The target is a core-binding (CB) domain-containing protein from Pseudomonadota.

Target sequence: MSKLDQYLHAATRENTRLAYQSAVRHFEVMWGGRLPASTKSVLEYLAHYAASLSFSTLQQRLAALAQWHKTQGFADPTKDEKVRKLMRGIRASHPAQQKQAKPLELDQLEAVVRWLD

Starting nanobody, numbered sequentially like the target: QVQLVETGGGLVQTGGSLRLSCKASGRTFRNPAMGWFRQAPGKERDFVAKIYLVVGYTTYADSVKGRFTISRDNASNMVYLLMNNLKPEDTAVYYCAATAFQGGPLDGARSYAYWGQGTQVTVSS

Predicted structure:
Amino acid sequence: MSKLDQYLHAATRENTRLAYQSAVRHFEVMWGGRLPASTKSVLEYLAHYAASLSFSTLQQRLAALAQWHKTQGFADPTKDEKVRKLMRGIRASHPAQQKQAKPLELDQLEAVVRWLD
Amino acid sequence: QVQLVETGGGLVQTGGSLRLSCKASGRTFRNPAMGWFRQAPGKERDFVAKIYLVVGYTTYADSVKGRFTISRDNASNMVYLLMNNLKPEDTAVYYCAATAFQGGPLDGARSYAYWGQGTQVTVSS
Repeated sequence: MSKLDQYLHAATRENTRLAYQSAVRHFEVMWGGRLPASTKSVLEYLAHYAASLSFSTLQQRLAALAQWHKTQGFADPTKDEKVRKLMRGIRASHPAQQKQAKPLELDQLEAVVRWLD
Repeated sequence: QVQLVETGGGLVQTGGSLRLSCKASGRTFRNPAMGWFRQAPGKERDFVAKIYLVVGYTTYADSVKGRFTISRDNASNMVYLLMNNLKPEDTAVYYCAATAFQGGPLDGARSYAYWGQGTQVTVSS
């Protein structure tokens, strides 16, 4: 493996680690979930963001939560059958890409995301 | 930007049933969840049920689990609460509520940005 390949490989691992760290921070800090997470908390997190995030992004969020629990020595709340069932439901709600590839909702989404208490 | 109007309240005898309806207008399609709360005189507003609108995932307060069913019809912007086997302790004003897009866990009233006017449910013995 060349020095360039080793450098690019290391940079790719760092980008993945940063993305996972950001996803865990979103769950805990932005959404306010407790860590270590319960299965119920993971289910509600996914159901909440099914309205605004793609299926692949939600899969990445799940992978980040799973890795955090494994790394910290906790049971993995993402391995429950209910989580798999919910993800199948989310995918069905985001069917083939034509119906869900429209970006026209972004300005409306921004207006709705403003938190008003 | 979201207006909520409840209907279906009324007087019913113990053991009876009612169905509450919540008509939403505005941009409810992007709200992550809608729910029902209730408030008895002199008490805090209590969580009853919620539904996450995209996938239909539901949660219930323990006191109503098995008796109440929340559902939605996204095409008509309706959320329903079917209340079976009603008891006098279910007597309250029932409020429909909707989340803002970005929110925390939705167990408390503080997580909900939009509220209806409420509809009275009275369960006589």

All structures and outcomes here come from computed predictions, not from measurements.

## Design 1

If the binder carries Tyr52Phe and Ser111Ala, does its predicted binding get stronger?

Result: No, it weakens instead. In the binder's CDR2 loop, Tyr52 packs against target Glu44, Ala47 and His48 and hydrogen-bonds to Glu44. Phenylalanine keeps the packing but lacks the hydroxyl for that bond, and the binder shifts. Binder position 111 makes no steady contact either way, so the lost bond is the likelier cause.

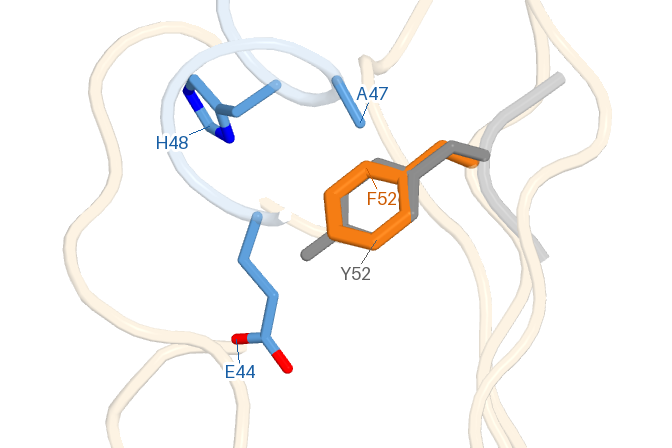
Tyr52Phe is shown with the old side chain gray, the new one orange, and target Glu44, Ala47 and His48 blue. Each close-up shows one of several predicted models, with close polar atoms joined by dashes; the text goes by what most predictions agree on, which may be fewer bonds.

## Design 2

Does the Leu106Pro and Asp107His variant show enhanced predicted affinity over the parent sequence?

Result: Yes, enhanced. In CDR3, Leu106 only grazes target His48, whereas proline rests against both His48 and Trp31. Binder Asp107 puts a negative charge near target Glu44; histidine instead packs against target Trp31 and hydrogen-bonds to its backbone. As the pose shifts, binder Thr59 also reaches Glu44. Less repulsion and better packing may both contribute, and both mutations join the parent sequence.

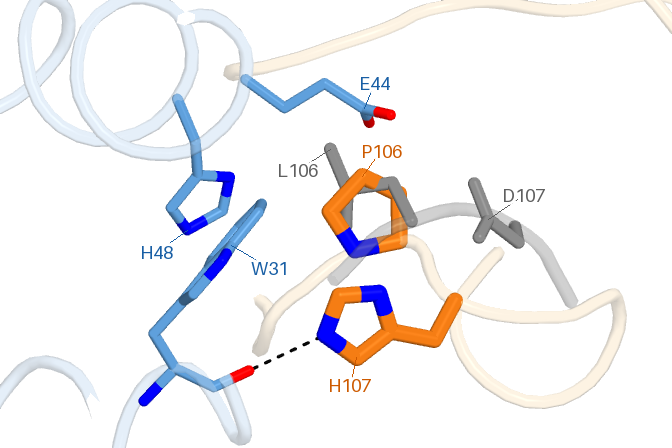
Leu106Pro and Asp107His are shown with target Trp31, Glu44 and His48.

## Design 3

Is it fair to expect the Tyr52Ser and Gly103Leu variant to outperform the parent sequence?

Result: No, it underperforms by far, with no reliable predicted pose. Serine is probably too small to replace the tyrosine ring against target Glu44, Ala47 and His48. Leucine also adds bulk where binder Gly103 brushes His48, so either mutation could be responsible.

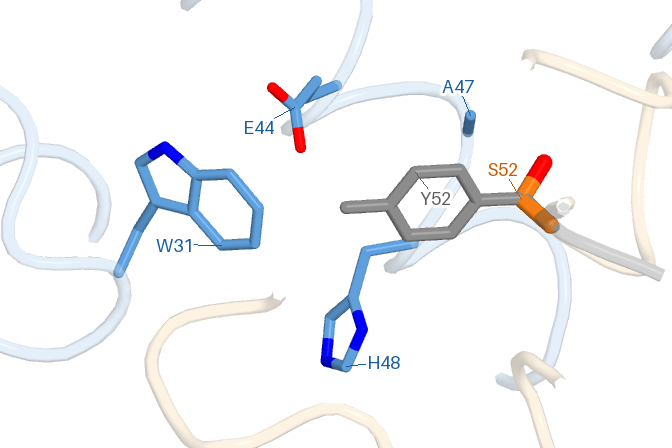
Tyr52Ser is laid onto the parent's pose beside target Trp31, Glu44, Ala47 and His48.

## Design 4

With Val55Phe and Tyr57Lys, does the binder's modelled grip get stronger?

Result: No, it weakens sharply, and no dependable complex emerges. In the parent, Val55 meets target Ala47, Leu86 and Ile90, while Tyr57 covers target Leu43, Glu44, Ala47 and Leu86. Phenylalanine may crowd this largely hydrophobic patch, and lysine may bring a charge that is costly to bury.

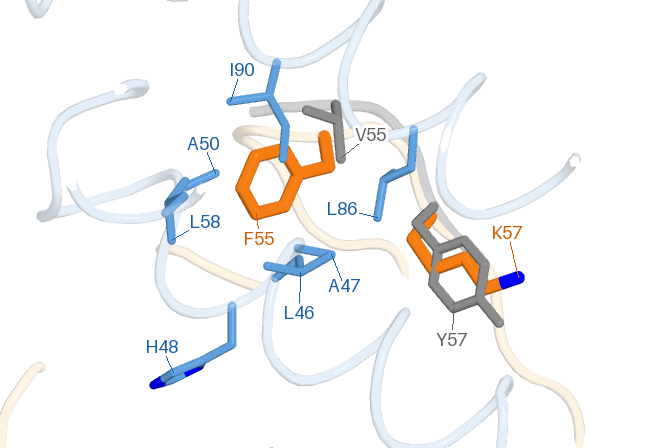
Val55Phe and Tyr57Lys are laid onto the parent's pose near target Ala47, Leu86 and Ile90.

## Design 5

Do Tyr52Trp and Gly103Asp enhance predicted affinity over the parent sequence?

Result: No, they diminish it. Binder Trp52 keeps the packing but trades the hydrogen bond to target Glu44 for one to His48. Binder Asp103 gains contact with target Met30 and a hydrogen bond to Tyr49. However, the binder moves, and its His107 leaves target Trp31. The losses seem to outweigh the gains.

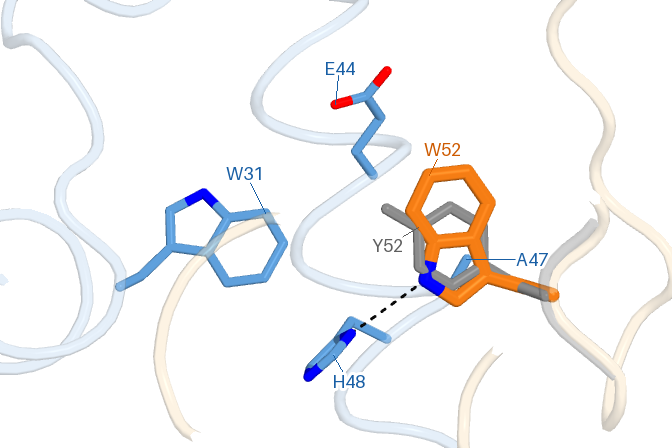
Tyr52Trp is shown with target Trp31, Glu44, Ala47 and His48.

## Design 6

Is the Tyr57Leu and Gln102Asn variant predicted to outperform the parent sequence?

Result: Yes, it outperforms it. Binder Leu57 keeps the contacts with target Leu43, Glu44 and Ala47, giving up Leu86. Binder Asn102 skims target Ser52, where glutamine has no steady partner. A compact hydrophobic side chain may suit position 57, but the contacts do not clearly explain the gain. Both mutations are carried forward.

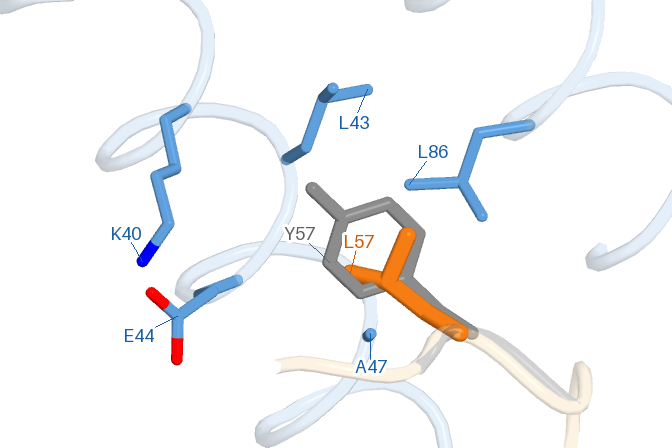
Tyr57Leu is shown with target Lys40, Leu43, Glu44, Ala47 and Leu86.

## Design 7

If the binder carries Pro105Ile and Pro106Leu, does computed binding strengthen?

Result: No, it weakens greatly. Both prolines lie against target Trp31, and Pro106 also meets target His48. In the shifted pose, Ile105 only grazes target Met30 and Trp31, and Leu106 has no lasting contact. Proline rings stiffen a loop and fit well against aromatic faces, so the pair probably supplies both shape and packing.

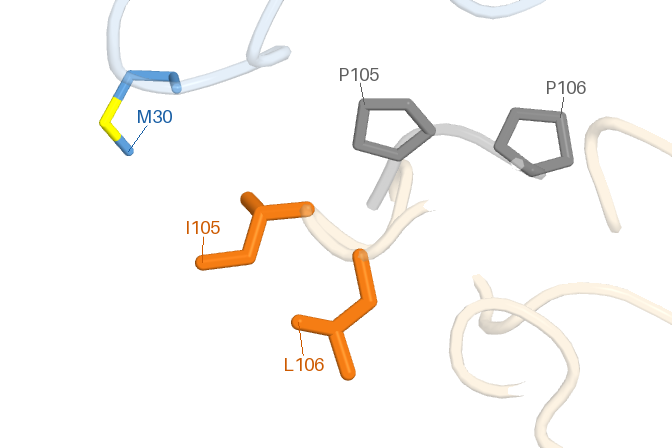
Pro105Ile and Pro106Leu are shown near target Met30, with the parent laid onto the new pose.

## Design 8

Does the Thr59Tyr and Gly103Tyr variant show enhanced modelled affinity?

Result: No, it is much diminished. Binder Tyr59 adds target Lys40 to the existing Glu44 contact, while Tyr103 makes only glancing contacts. Meanwhile, binder Leu57 loses target Glu44, Pro106 loses target His48, and His107 loses its bond to target Trp31. The larger rings may push the binder out of its earlier fit.

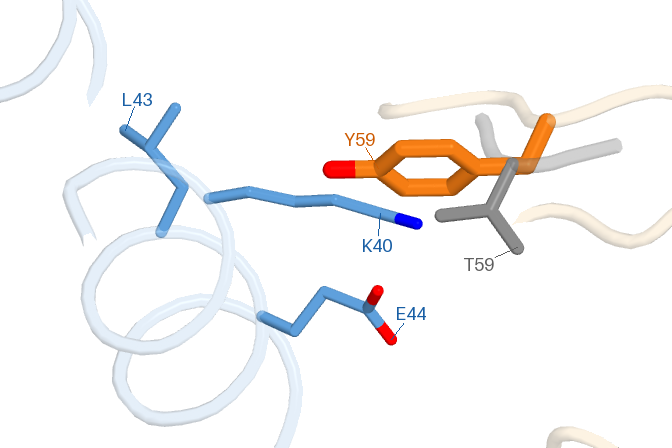
Thr59Tyr is shown with target Lys40, Leu43 and Glu44.

## Design 9

Should we expect the Gly103Asn and Gly104Leu variant to outperform the parent sequence?

Result: No, performance is on par. Both glycines lightly touch target His48, as does the new Leu104. Binder Asn103 adds hydrogen bonds to target His48 and Ser52 in a shifted pose. These may only repay the cost of displacing water or rearranging the loop. The parent sequence stays.

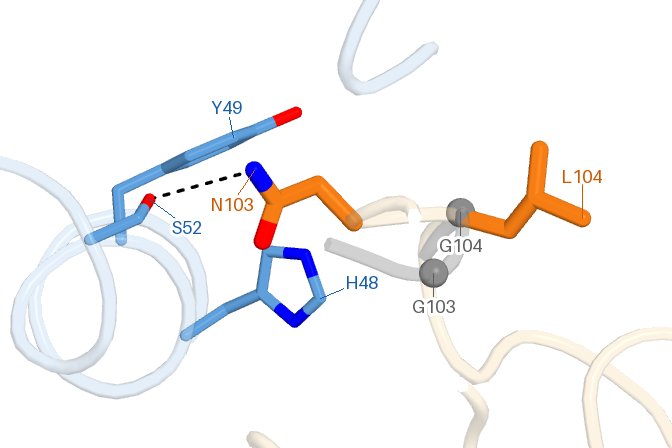
Gly103Asn and Gly104Leu are shown with target His48, Tyr49 and Ser52, with the parent laid onto the new pose.

## Design 10

Do Pro32Val and Pro105Ile make predicted binding stronger?

Result: No, they make it far weaker. In CDR1, Pro32 rests on target His48 and Ala51, while valine here holds neither. Binder Ile105 still meets target Trp31, but the pose changes and binder His107 loses its hydrogen bond there. Pro105Ile is suspect after design 7, although neither design isolates it.

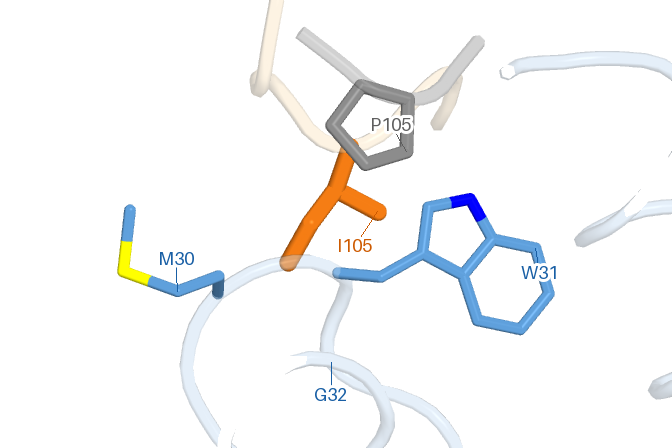
Pro105Ile is shown with target Met30, Trp31 and Gly32, with the parent laid onto the new pose.

## Design 11

Does the Pro32Asn and Val55Tyr variant have higher computed affinity than the parent sequence?

Result: No, far lower, and the binder cannot be placed with confidence. As in design 4, an aromatic ring may be too large for the space Val55 fills against target Ala47, Leu86 and Ile90. Replacing proline's packing against target His48 and Ala51 could also matter.

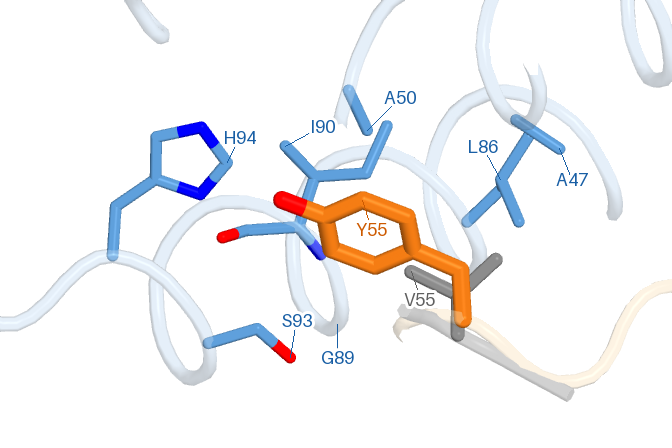
Val55Tyr is laid onto the parent's pose near target Ala47, Leu86 and Ile90.

## Design 12

Is the Pro105Glu and His107Asp variant expected to outperform the parent sequence?

Result: No, it underperforms by a wide margin. Binder Glu105 keeps contact with target Trp31 and adds a backbone hydrogen bond, but Asp107 gives up histidine's hold on that residue. Both new carboxylates sit near target Glu44, making repulsion a likely contributor. Binder Pro106 also slips off target His48.

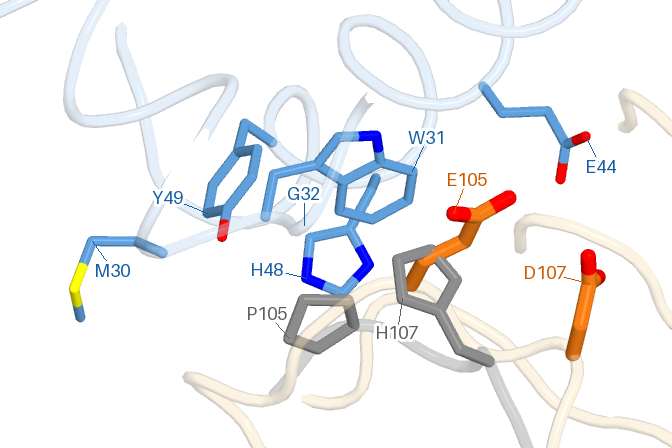
Pro105Glu and His107Asp are shown near target Trp31, Glu44 and His48.

## Design 13

If the binder carries Pro32His and Pro105Gln, does modelled binding get stronger?

Result: No, it weakens markedly. Binder His32 loses proline's contacts with target His48 and Ala51. Binder Gln105 hydrogen-bonds to the target backbone at Trp31 and Gly32, but in the altered pose His107 leaves target Trp31 and Pro106 leaves target His48. The new bonds apparently cannot replace that arrangement.

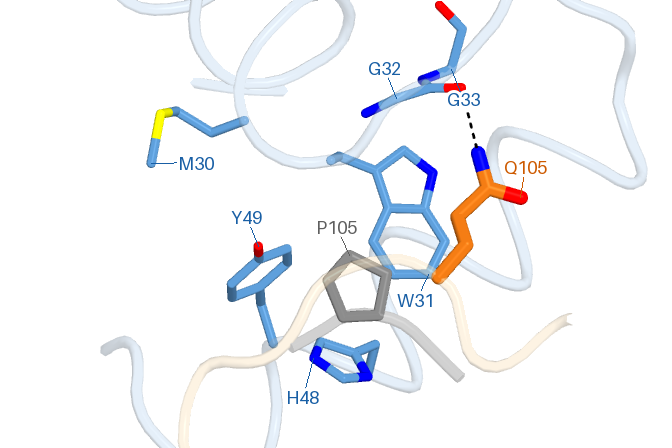
Pro105Gln is shown near target Trp31, Gly32 and His48.

## Design 14

Do Tyr52Asp and Asn102Gly enhance predicted affinity?

Result: No, they diminish it severely, leaving no trustworthy pose. Aspartate removes the ring and would put a negative charge near target Glu44, tyrosine's hydrogen-bond partner. Binder Asn102 only skims target Ser52, so Tyr52Asp is the likelier cause, though glycine may also loosen CDR3.

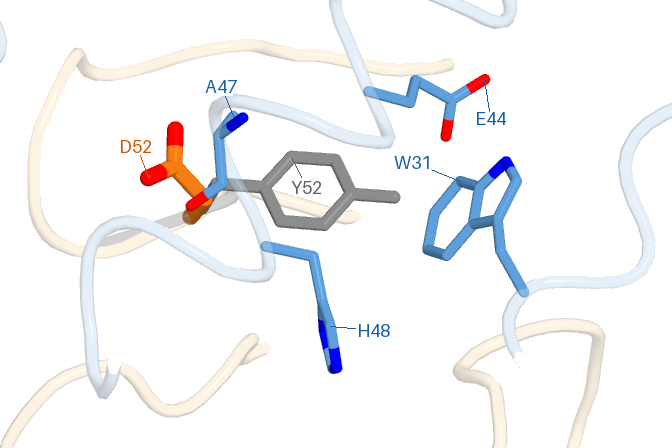
Tyr52Asp is laid onto the parent's pose beside target Trp31, Glu44, Ala47 and His48.

## Design 15

Is it fair to expect the Asn31Ser and Pro32Val variant to outperform the parent sequence?

Result: Yes, it is predicted to outperform it, and both mutations are kept. Binder Val32 retains target Ala51 but releases His48, and a shift brings binder Phe101 onto Ala51 too. Binder position 31 has no steady contact before or after, so the contacts only partly explain the gain. Valine's acceptance here points further toward Pro105Ile as the trouble in design 10.

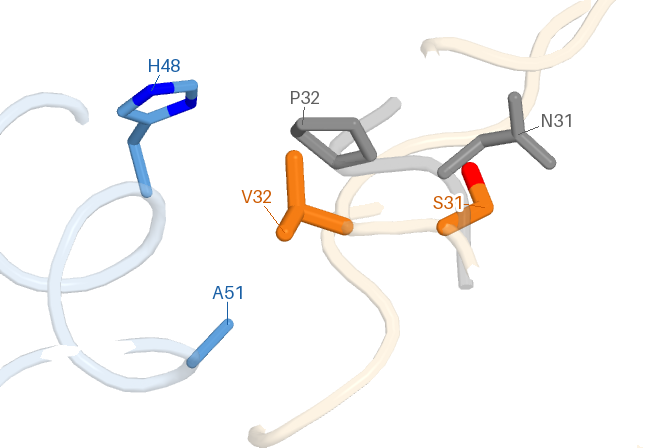
Asn31Ser and Pro32Val are shown with target His48 and Ala51.

## What the target wants

Design 15 is the best overall, predicted to be far better than the start. It carries Asn31Ser, Pro32Val, Tyr57Leu, Gln102Asn, Leu106Pro and Asp107His.

Final sequence: QVQLVETGGGLVQTGGSLRLSCKASGRTFRSVAMGWFRQAPGKERDFVAKIYLVVGLTTYADSVKGRFTISRDNASNMVYLLMNNLKPEDTAVYYCAATAFNGGPPHGARSYAYWGQGTQVTVSS

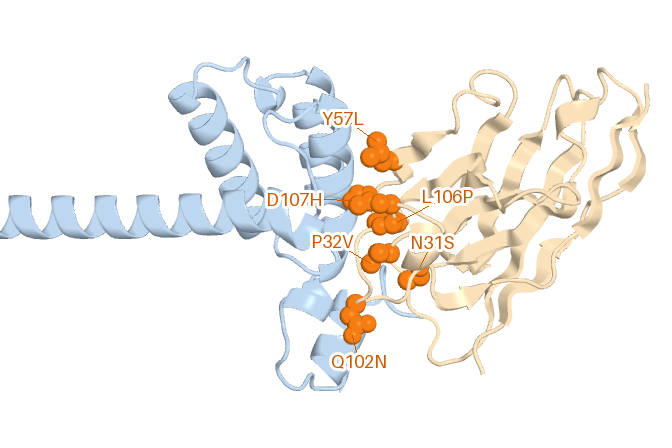
The final complex shows the target in pale blue and the binder in pale orange, with side chains that differ from the start as orange spheres.

In CDR2, the predictions favor Tyr52, whose ring lies against target Ala47 and His48 while its hydroxyl bonds to Glu44. Binder Lys50, never varied, forms a salt bridge with that same glutamate. Modest side chains suit the nearby helical surface: binder Val55 and Leu57 cover target Leu43, Ala47, Leu86 and Ile90, and binder Thr59 meets target Lys40 and Glu44. The binder's hydrophobic Val32, Val54 and Phe101 gather around target Ala51.

In CDR3, the predictions favor Pro105, Pro106 and His107 around target Trp31. Although the mutations come in pairs, the pattern argues against replacing binder Tyr52 or Pro105, putting aromatic bulk at position 55, or placing acidic side chains near target Glu44. Extra hydrogen bonds do not appear to pay when they cost the established packing.